# Side-chain replacements in a minibinder against FliT

The target was the flagellar protein FliT from an unclassified Candidatus Arthromitus, possibly a single domain of it. Its site was mostly helical, with aliphatic side chains lying among charged ones.

Target sequence: MEELVYNQLKIFKDLTMRIIDAVNFEDTELVLDLMDERQIILNELDGCDKDVLIKCANDLDIIKMDLLLESLMKNKISDIYNEIKNISRERKTVQAYNNNNSSNYSAFVYEV

Starting binder, 70 residues: MSAKKRLQALIIAFEKKRQQRIKLENIIGGDGGDEEEIKEESIELAEEYEEIYDEVEDVMDEDDDDDDDD

Computed backbone of the complex, before any changes:
Amino acid sequence: MEELVYNQLKIFKDLTMRIIDAVNFEDTELVLDLMDERQIILNELDGCDKDVLIKCANDLDIIKMDLLLESLMKNKISDIYNEIKNISRERKTVQAYNNNNSSNYSAFVYEV
Amino acid sequence: MSAKKRLQALIIAFEKKRQQRIKLENIIGGDGGDEEEIKEESIELAEEYEEIYDEVEDVMDEDDDDDDDD
């Protein structure tokens, strides 16, 4: 019983790690396929003993890995969007006159 | 292939992942296990998603002017 839950959650963790890799390589079809496989495992776990589920998930860091994936996907989505926006902005700047110079010295300082 | 289509696919995948996170919290009982806390996290993510999707939609219009027959 515990071995079955542990094995299924280990597969889930492996799928999460593979999705992380696929996001980095922008293999979005693979991301979708692996995400669907995660769903199948979650459906299988729905009737299992909750105490066993909690123990196994803690042992395997399931939530930690899911948070890592979440952050990675948010960053990747933002990166691609910024790339698309940057290209559009660059074209607009070239067509437009010289941009407004607010200051000759730009003091770019990272804010906390 | 195109950055626009990959972005759209990632947004779809992110929504699937978000639903799976809700299921995980329900199954494992995560810290809290409170339906309202899970809902608040879901709303925050949905707001970020909508903001990005709105911006992506503007870029999609630029890229999708031509309708070629398949």

All structures and binding outcomes were computed, not measured, with each outcome reflecting a prediction model's assessment of the interface. Each variant was compared with the parent sequence, the best design up to that point.

## 1. K23L and E48L

Binder K23, in helix 1, lay against target L42 and formed a salt bridge with target D46; binder E48, in helix 2, had no stable contact. Predicted recognition of the target about equalled the parent's, and the parent was kept. L23 retained only the L42 contact, suggesting that the salt bridge was dispensable here.

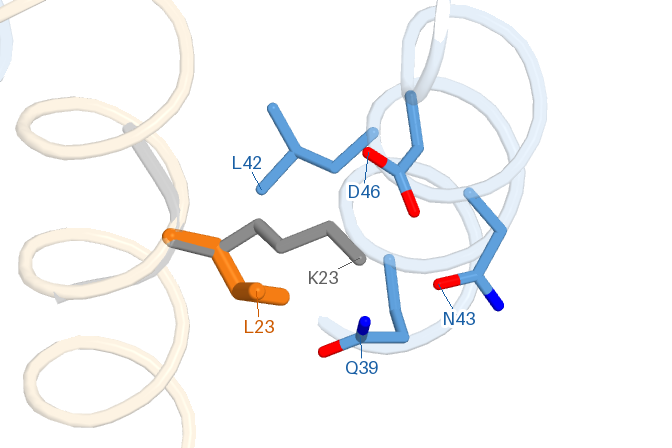
K23L near target Q39, L42, N43 and D46, with the old side chain gray, the new one orange and target residues blue. Only one of the repeated predictions is pictured each time, with dashes for its possible hydrogen bonds; the text follows the consensus of the predictions, so the two can differ.

## 2. I28T

Binder I28, at the end of helix 1, rested on target I54, A57 and I63. The predicted outcome was essentially no change, and the parent stood. The smaller, polar threonine reached only A57, so full coverage of this hydrophobic patch seemed unnecessary.

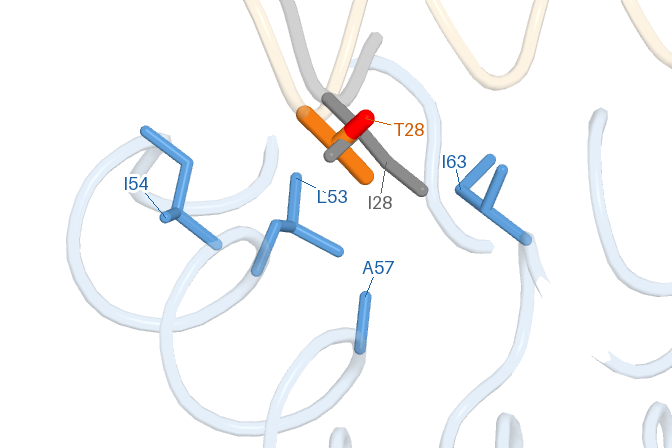
I28T with target L53, I54, A57 and I63.

## 3. I11V and E48K

Binder I11, in helix 1, touched target I77, while binder E48 had no lasting partner. With both replacements in place, modelled binding stayed level, and neither was kept. Valine still reached I77, and K48 found no partner, which probably explained the tolerance.

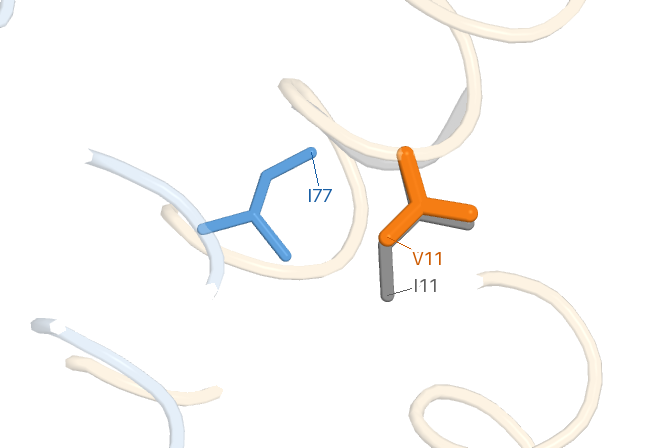
I11V beside target I77.

## 4. I11V and E62T

Binder I11, against target I77, was replaced together with binder E62, which grazed target S88 from helix 3. The pair left the binder predicted to be on par with the parent, which was retained. V11 again preserved the hydrophobic contact, and T62 gave up only a marginal one.

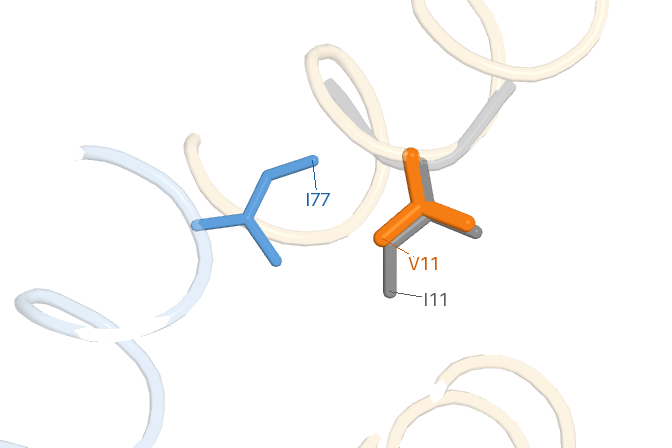
I11V and target I77.

## 5. A13L

Binder A13, in helix 1, contacted only target L32. Leucine boosted predicted binding, and this variant became the parent. L13 reached target T28 and V31 as well as L32, probably filling hydrophobic space that alanine's methyl group had left empty.

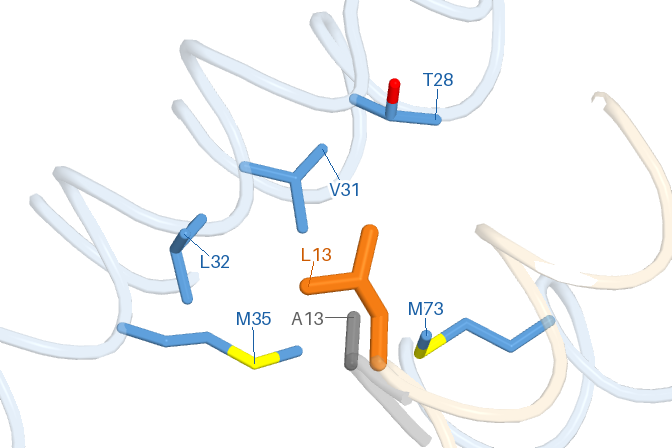
A13L among target T28, V31, L32, M35 and M73.

## 6. I27L and M60L

Binder I27, in helix 1, met target L42, D46 and L53, with a backbone hydrogen bond to target K50. Binder M60, in a loop, lay on target I84. The variant was the stronger predicted binder and became the parent. L27 settled against target L45 and L53, while L60 only brushed target R91. Leucine's shape may have suited that nonpolar surface better, but neither replacement was tested alone.

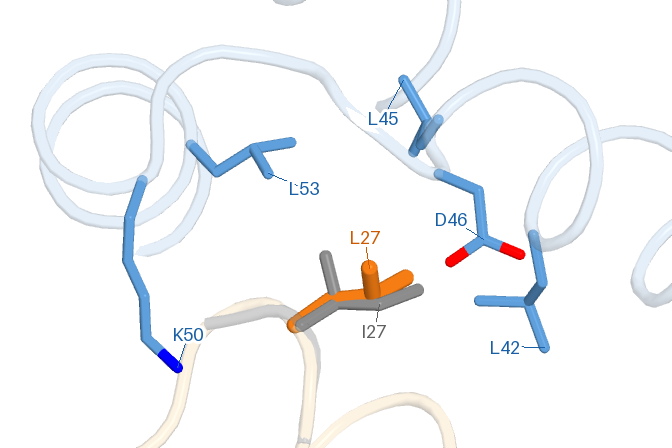
I27L with target L42, L45, D46, K50 and L53.

## 7. R21Q

Binder R21, in helix 1, formed a salt bridge with target E70. Modelled recognition in the variant roughly matched that of the parent, which was kept. Q21 only skimmed target D66, L67 and E70, so the ion pair apparently added little in this background.

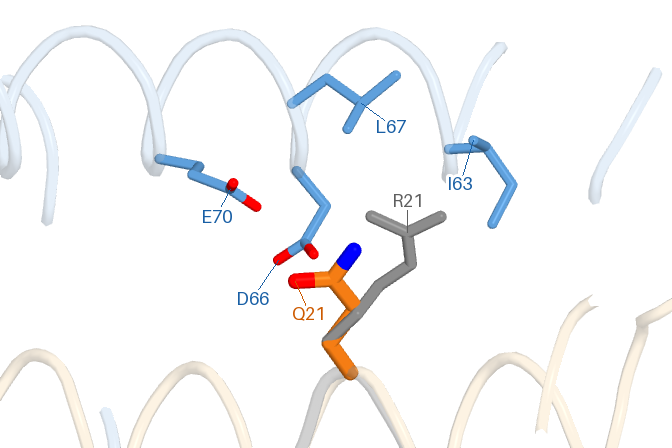
R21Q near target I63, D66, L67 and E70.

## 8. K4E, L13F and E55Y

In helix 1, binder K4 grazed target I84, and binder L13 covered target T28, V31 and L32. Binder E55, in helix 2, lay against target Y81 and hydrogen-bonded to it. The predicted outcome was a steep decline, and the variant was dropped. E4 made no stable contact, F13 shifted to target V31, M35, L69 and M73, and Y55 touched target Y81 and K85 without the hydrogen bond. Either the bulky ring at 13 or the lost bond could have contributed.

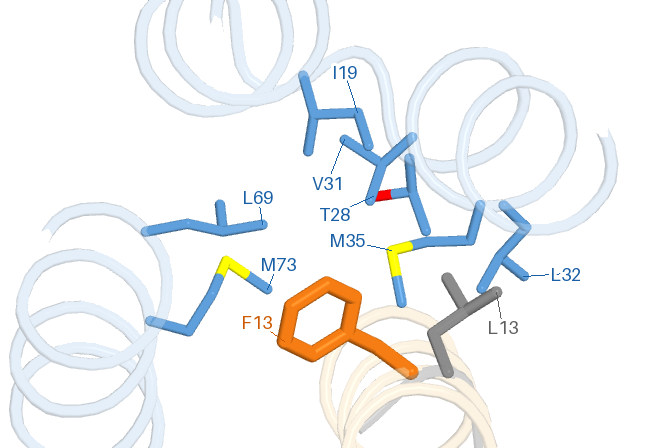
L13F among target I19, T28, V31, L32, M35, L69 and M73.

## 9. I11V and I52Q

Binder I11 touched target I77, and binder I52, in helix 2, rested on target Y81. With these replacements, computed binding fell sharply, and the parent stood. Both new residues kept those partners. Since I11V had been tolerated in an earlier background, the likelier cause was glutamine, a polar substitute for a hydrocarbon against the aromatic ring.

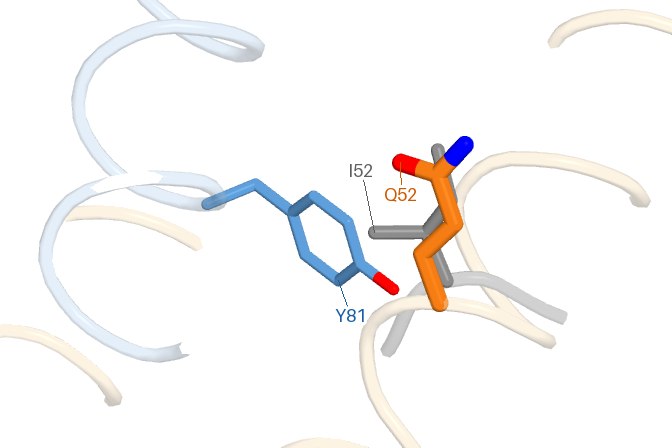
I52Q beside target Y81.

## 10. E55R

Binder E55 both leaned on and hydrogen-bonded to target Y81. Arginine made the binder far inferior to the parent in the prediction and was rejected. R55 scarcely reached Y81, and binder K16 lost its salt bridge to target D36. Glutamate's carboxylate, a good acceptor for a tyrosine hydroxyl, probably helped anchor helix 2.

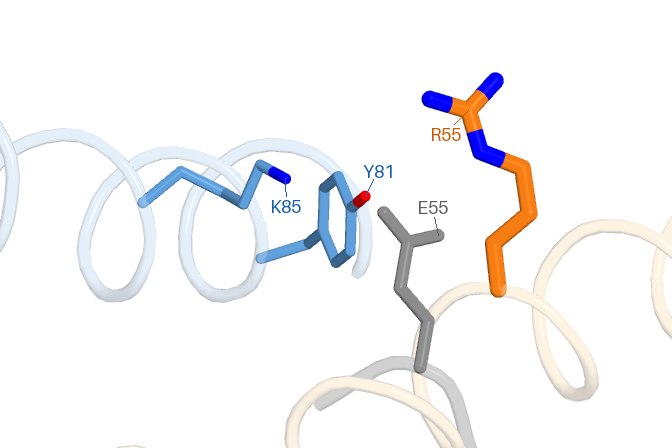
E55R with target Y81 and K85.

## 11. L10M, L60V and D66M

Binder L10, in helix 1, contacted target K76 and I77. Binder L60 brushed target R91, and binder D66, in helix 3, had no stable partner. Together the replacements raised predicted binding, and all were carried forward. M10 additionally reached target V23, V60 made a backbone hydrogen bond to R91, and M66 remained unengaged. Methionine's flexible reach and the loop's new bond were both plausible contributors, though neither was isolated.

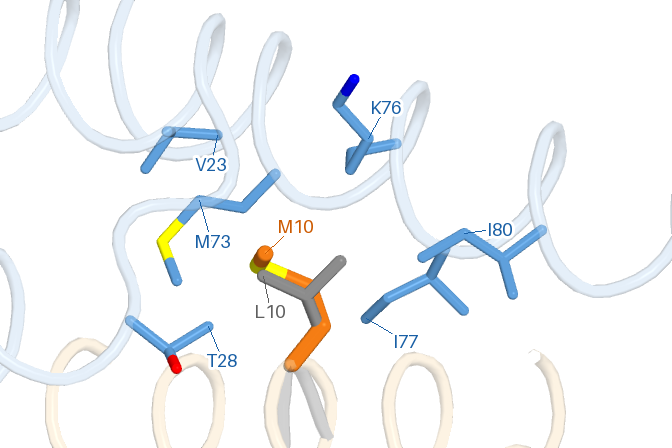
L10M among target V23, T28, M73, K76, I77 and I80.

## 12. L7F, R21Q and I22L

In helix 1, binder L7 lay on target I77, I80 and I84, binder R21 now only skimmed target I63, D66, L67 and E70, and binder I22 had no lasting contact. The variant was a much weaker predicted binder and was discarded. F7 added target Y81, Q21 hydrogen-bonded to E70, and L22 stayed unengaged. Binder E55 lost its packing against Y81, possibly crowded by the new ring, but the cause was unresolved.

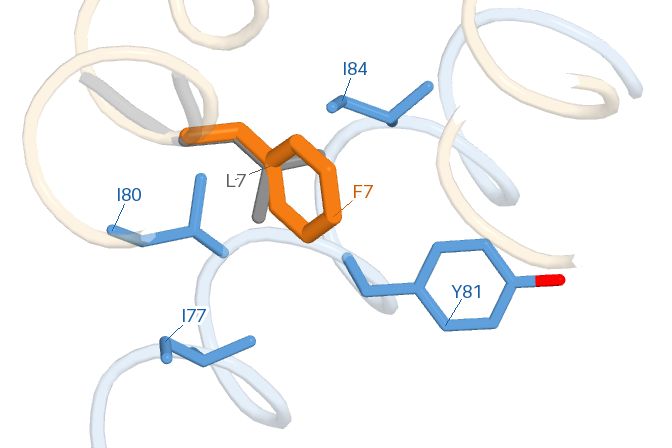
L7F with target I77, I80, Y81 and I84.

## 13. I11T, I28V and E55I

Binder I11 touched target I77, binder I28 covered target L53, I54, A57 and I63, and binder E55 was hydrogen-bonded to target Y81. Predicted recognition was far poorer than in the parent, which was retained. T11 nearly lost I77, V28 lost I54, and I55 met Y81 without a hydrogen bond. That last loss echoed E55R, although the reduced hydrophobic contact may also have mattered.

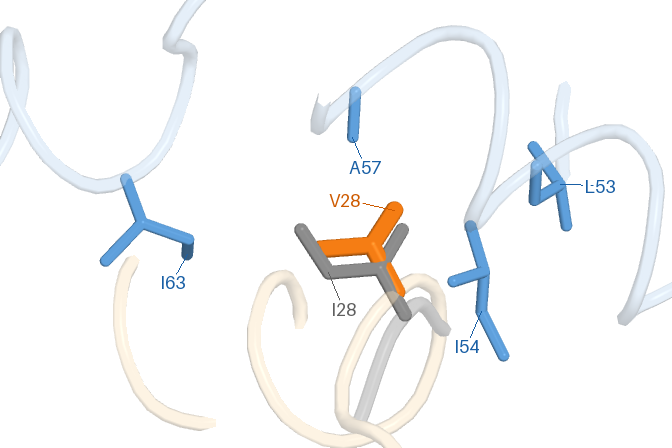
I28V with target L53, I54, A57 and I63.

## 14. L13A, G29S and D61E

Binder L13 covered target T28, V31 and L32, while binder loop residues G29 and D61 grazed target K50 and R91, respectively. The modelled outcome was a large decline, and the parent stood. A13 kept only L32, S29 still grazed K50, and E61 had no stable contact. Reversal of the earlier A13L gain was the likeliest explanation.

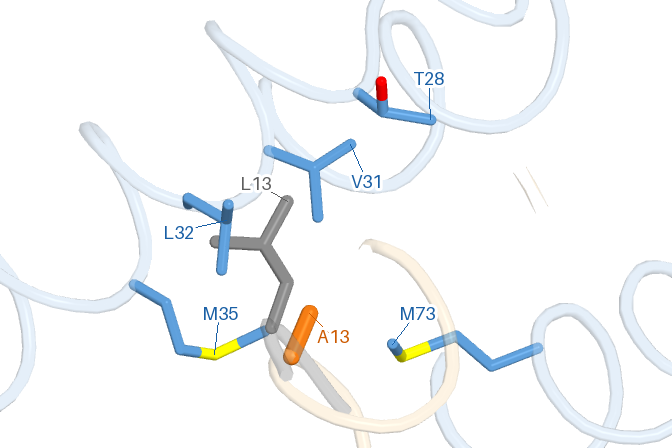
L13A among target T28, V31, L32, M35 and M73.

## 15. R21Q

Binder R21, in slight contact with target I63, D66, L67 and E70, was replaced alone. With glutamine in place, predicted binding fell steeply, and the parent was kept. Q21 hydrogen-bonded to E70, while binder R18 lost its packing against E70 and binder L27 lost target L53. The contacts did not clearly explain why a replacement tolerated in variant 7 was costly in this background.

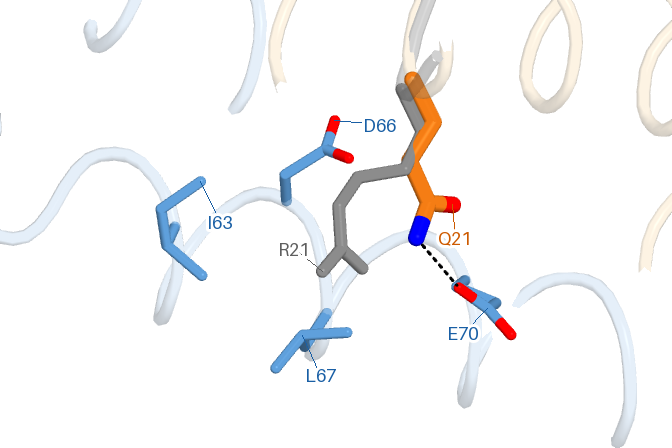
R21Q beside target I63, D66, L67 and E70.

## 16. R21K and E55V

Binder R21 skimmed the region around target E70, and binder E55 was hydrogen-bonded to target Y81. The replacements made the binder far inferior in the prediction and were not kept. K21 formed a salt bridge with E70. V55 touched target Y81 and I84 without a hydrogen bond, and binder V56 lost both those residues. A disturbed helix 2 was plausible, though K21 could not be excluded.

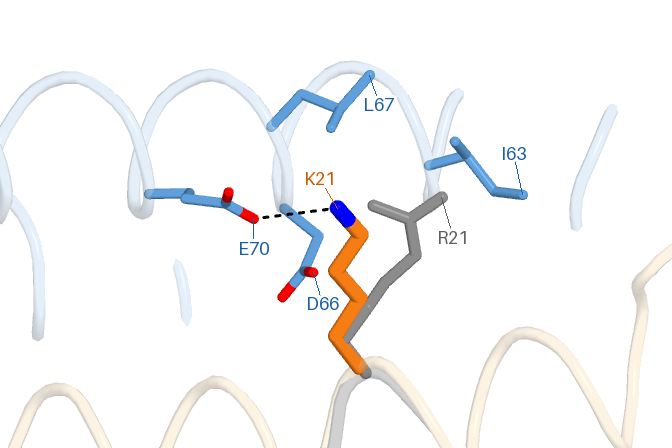
R21K near target I63, D66, L67 and E70.

## Final design and interface preferences

The best design was variant 11, which differed from the start by L10M, A13L, I27L, M60V and D66M. Its predicted binding was far better than the start's, with a confidently modelled interface.

Final sequence: MSAKKRLQAMIILFEKKRQQRIKLENLIGGDGGDEEEIKEESIELAEEYEEIYDEVEDVVDEDDDMDDDD

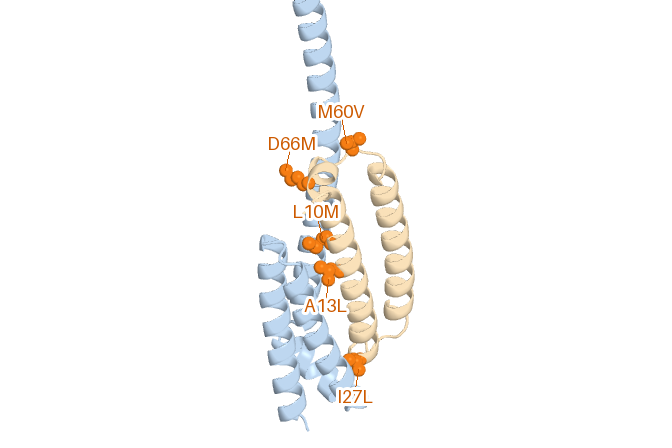
The final complex, with the target pale blue, the binder pale orange and side chains differing from the start as orange spheres.

The predictions favored a hydrophobic face along binder helix 1. Leucine at binder position 13, against target T28, V31 and L32, was the only gain traced to a single replacement. Binder M10, L27 and V60 arrived in favorable combinations, while binder L7, F14 and L24 supplied further nonpolar contact. Binder K16, K17 and R18 complemented target D36, D66 and E70, although they were never varied.

On helix 2, the predictions favored glutamate at binder position 55 and probably a hydrophobic residue at 52, both against target Y81. Binder positions 11, 23, 28 and 48 tolerated some change in the starting background. The predictions argued against replacing binder E55, against losing binder R21 in the final background and, less certainly, against alanine at 13 or phenylalanine at 7 or 13.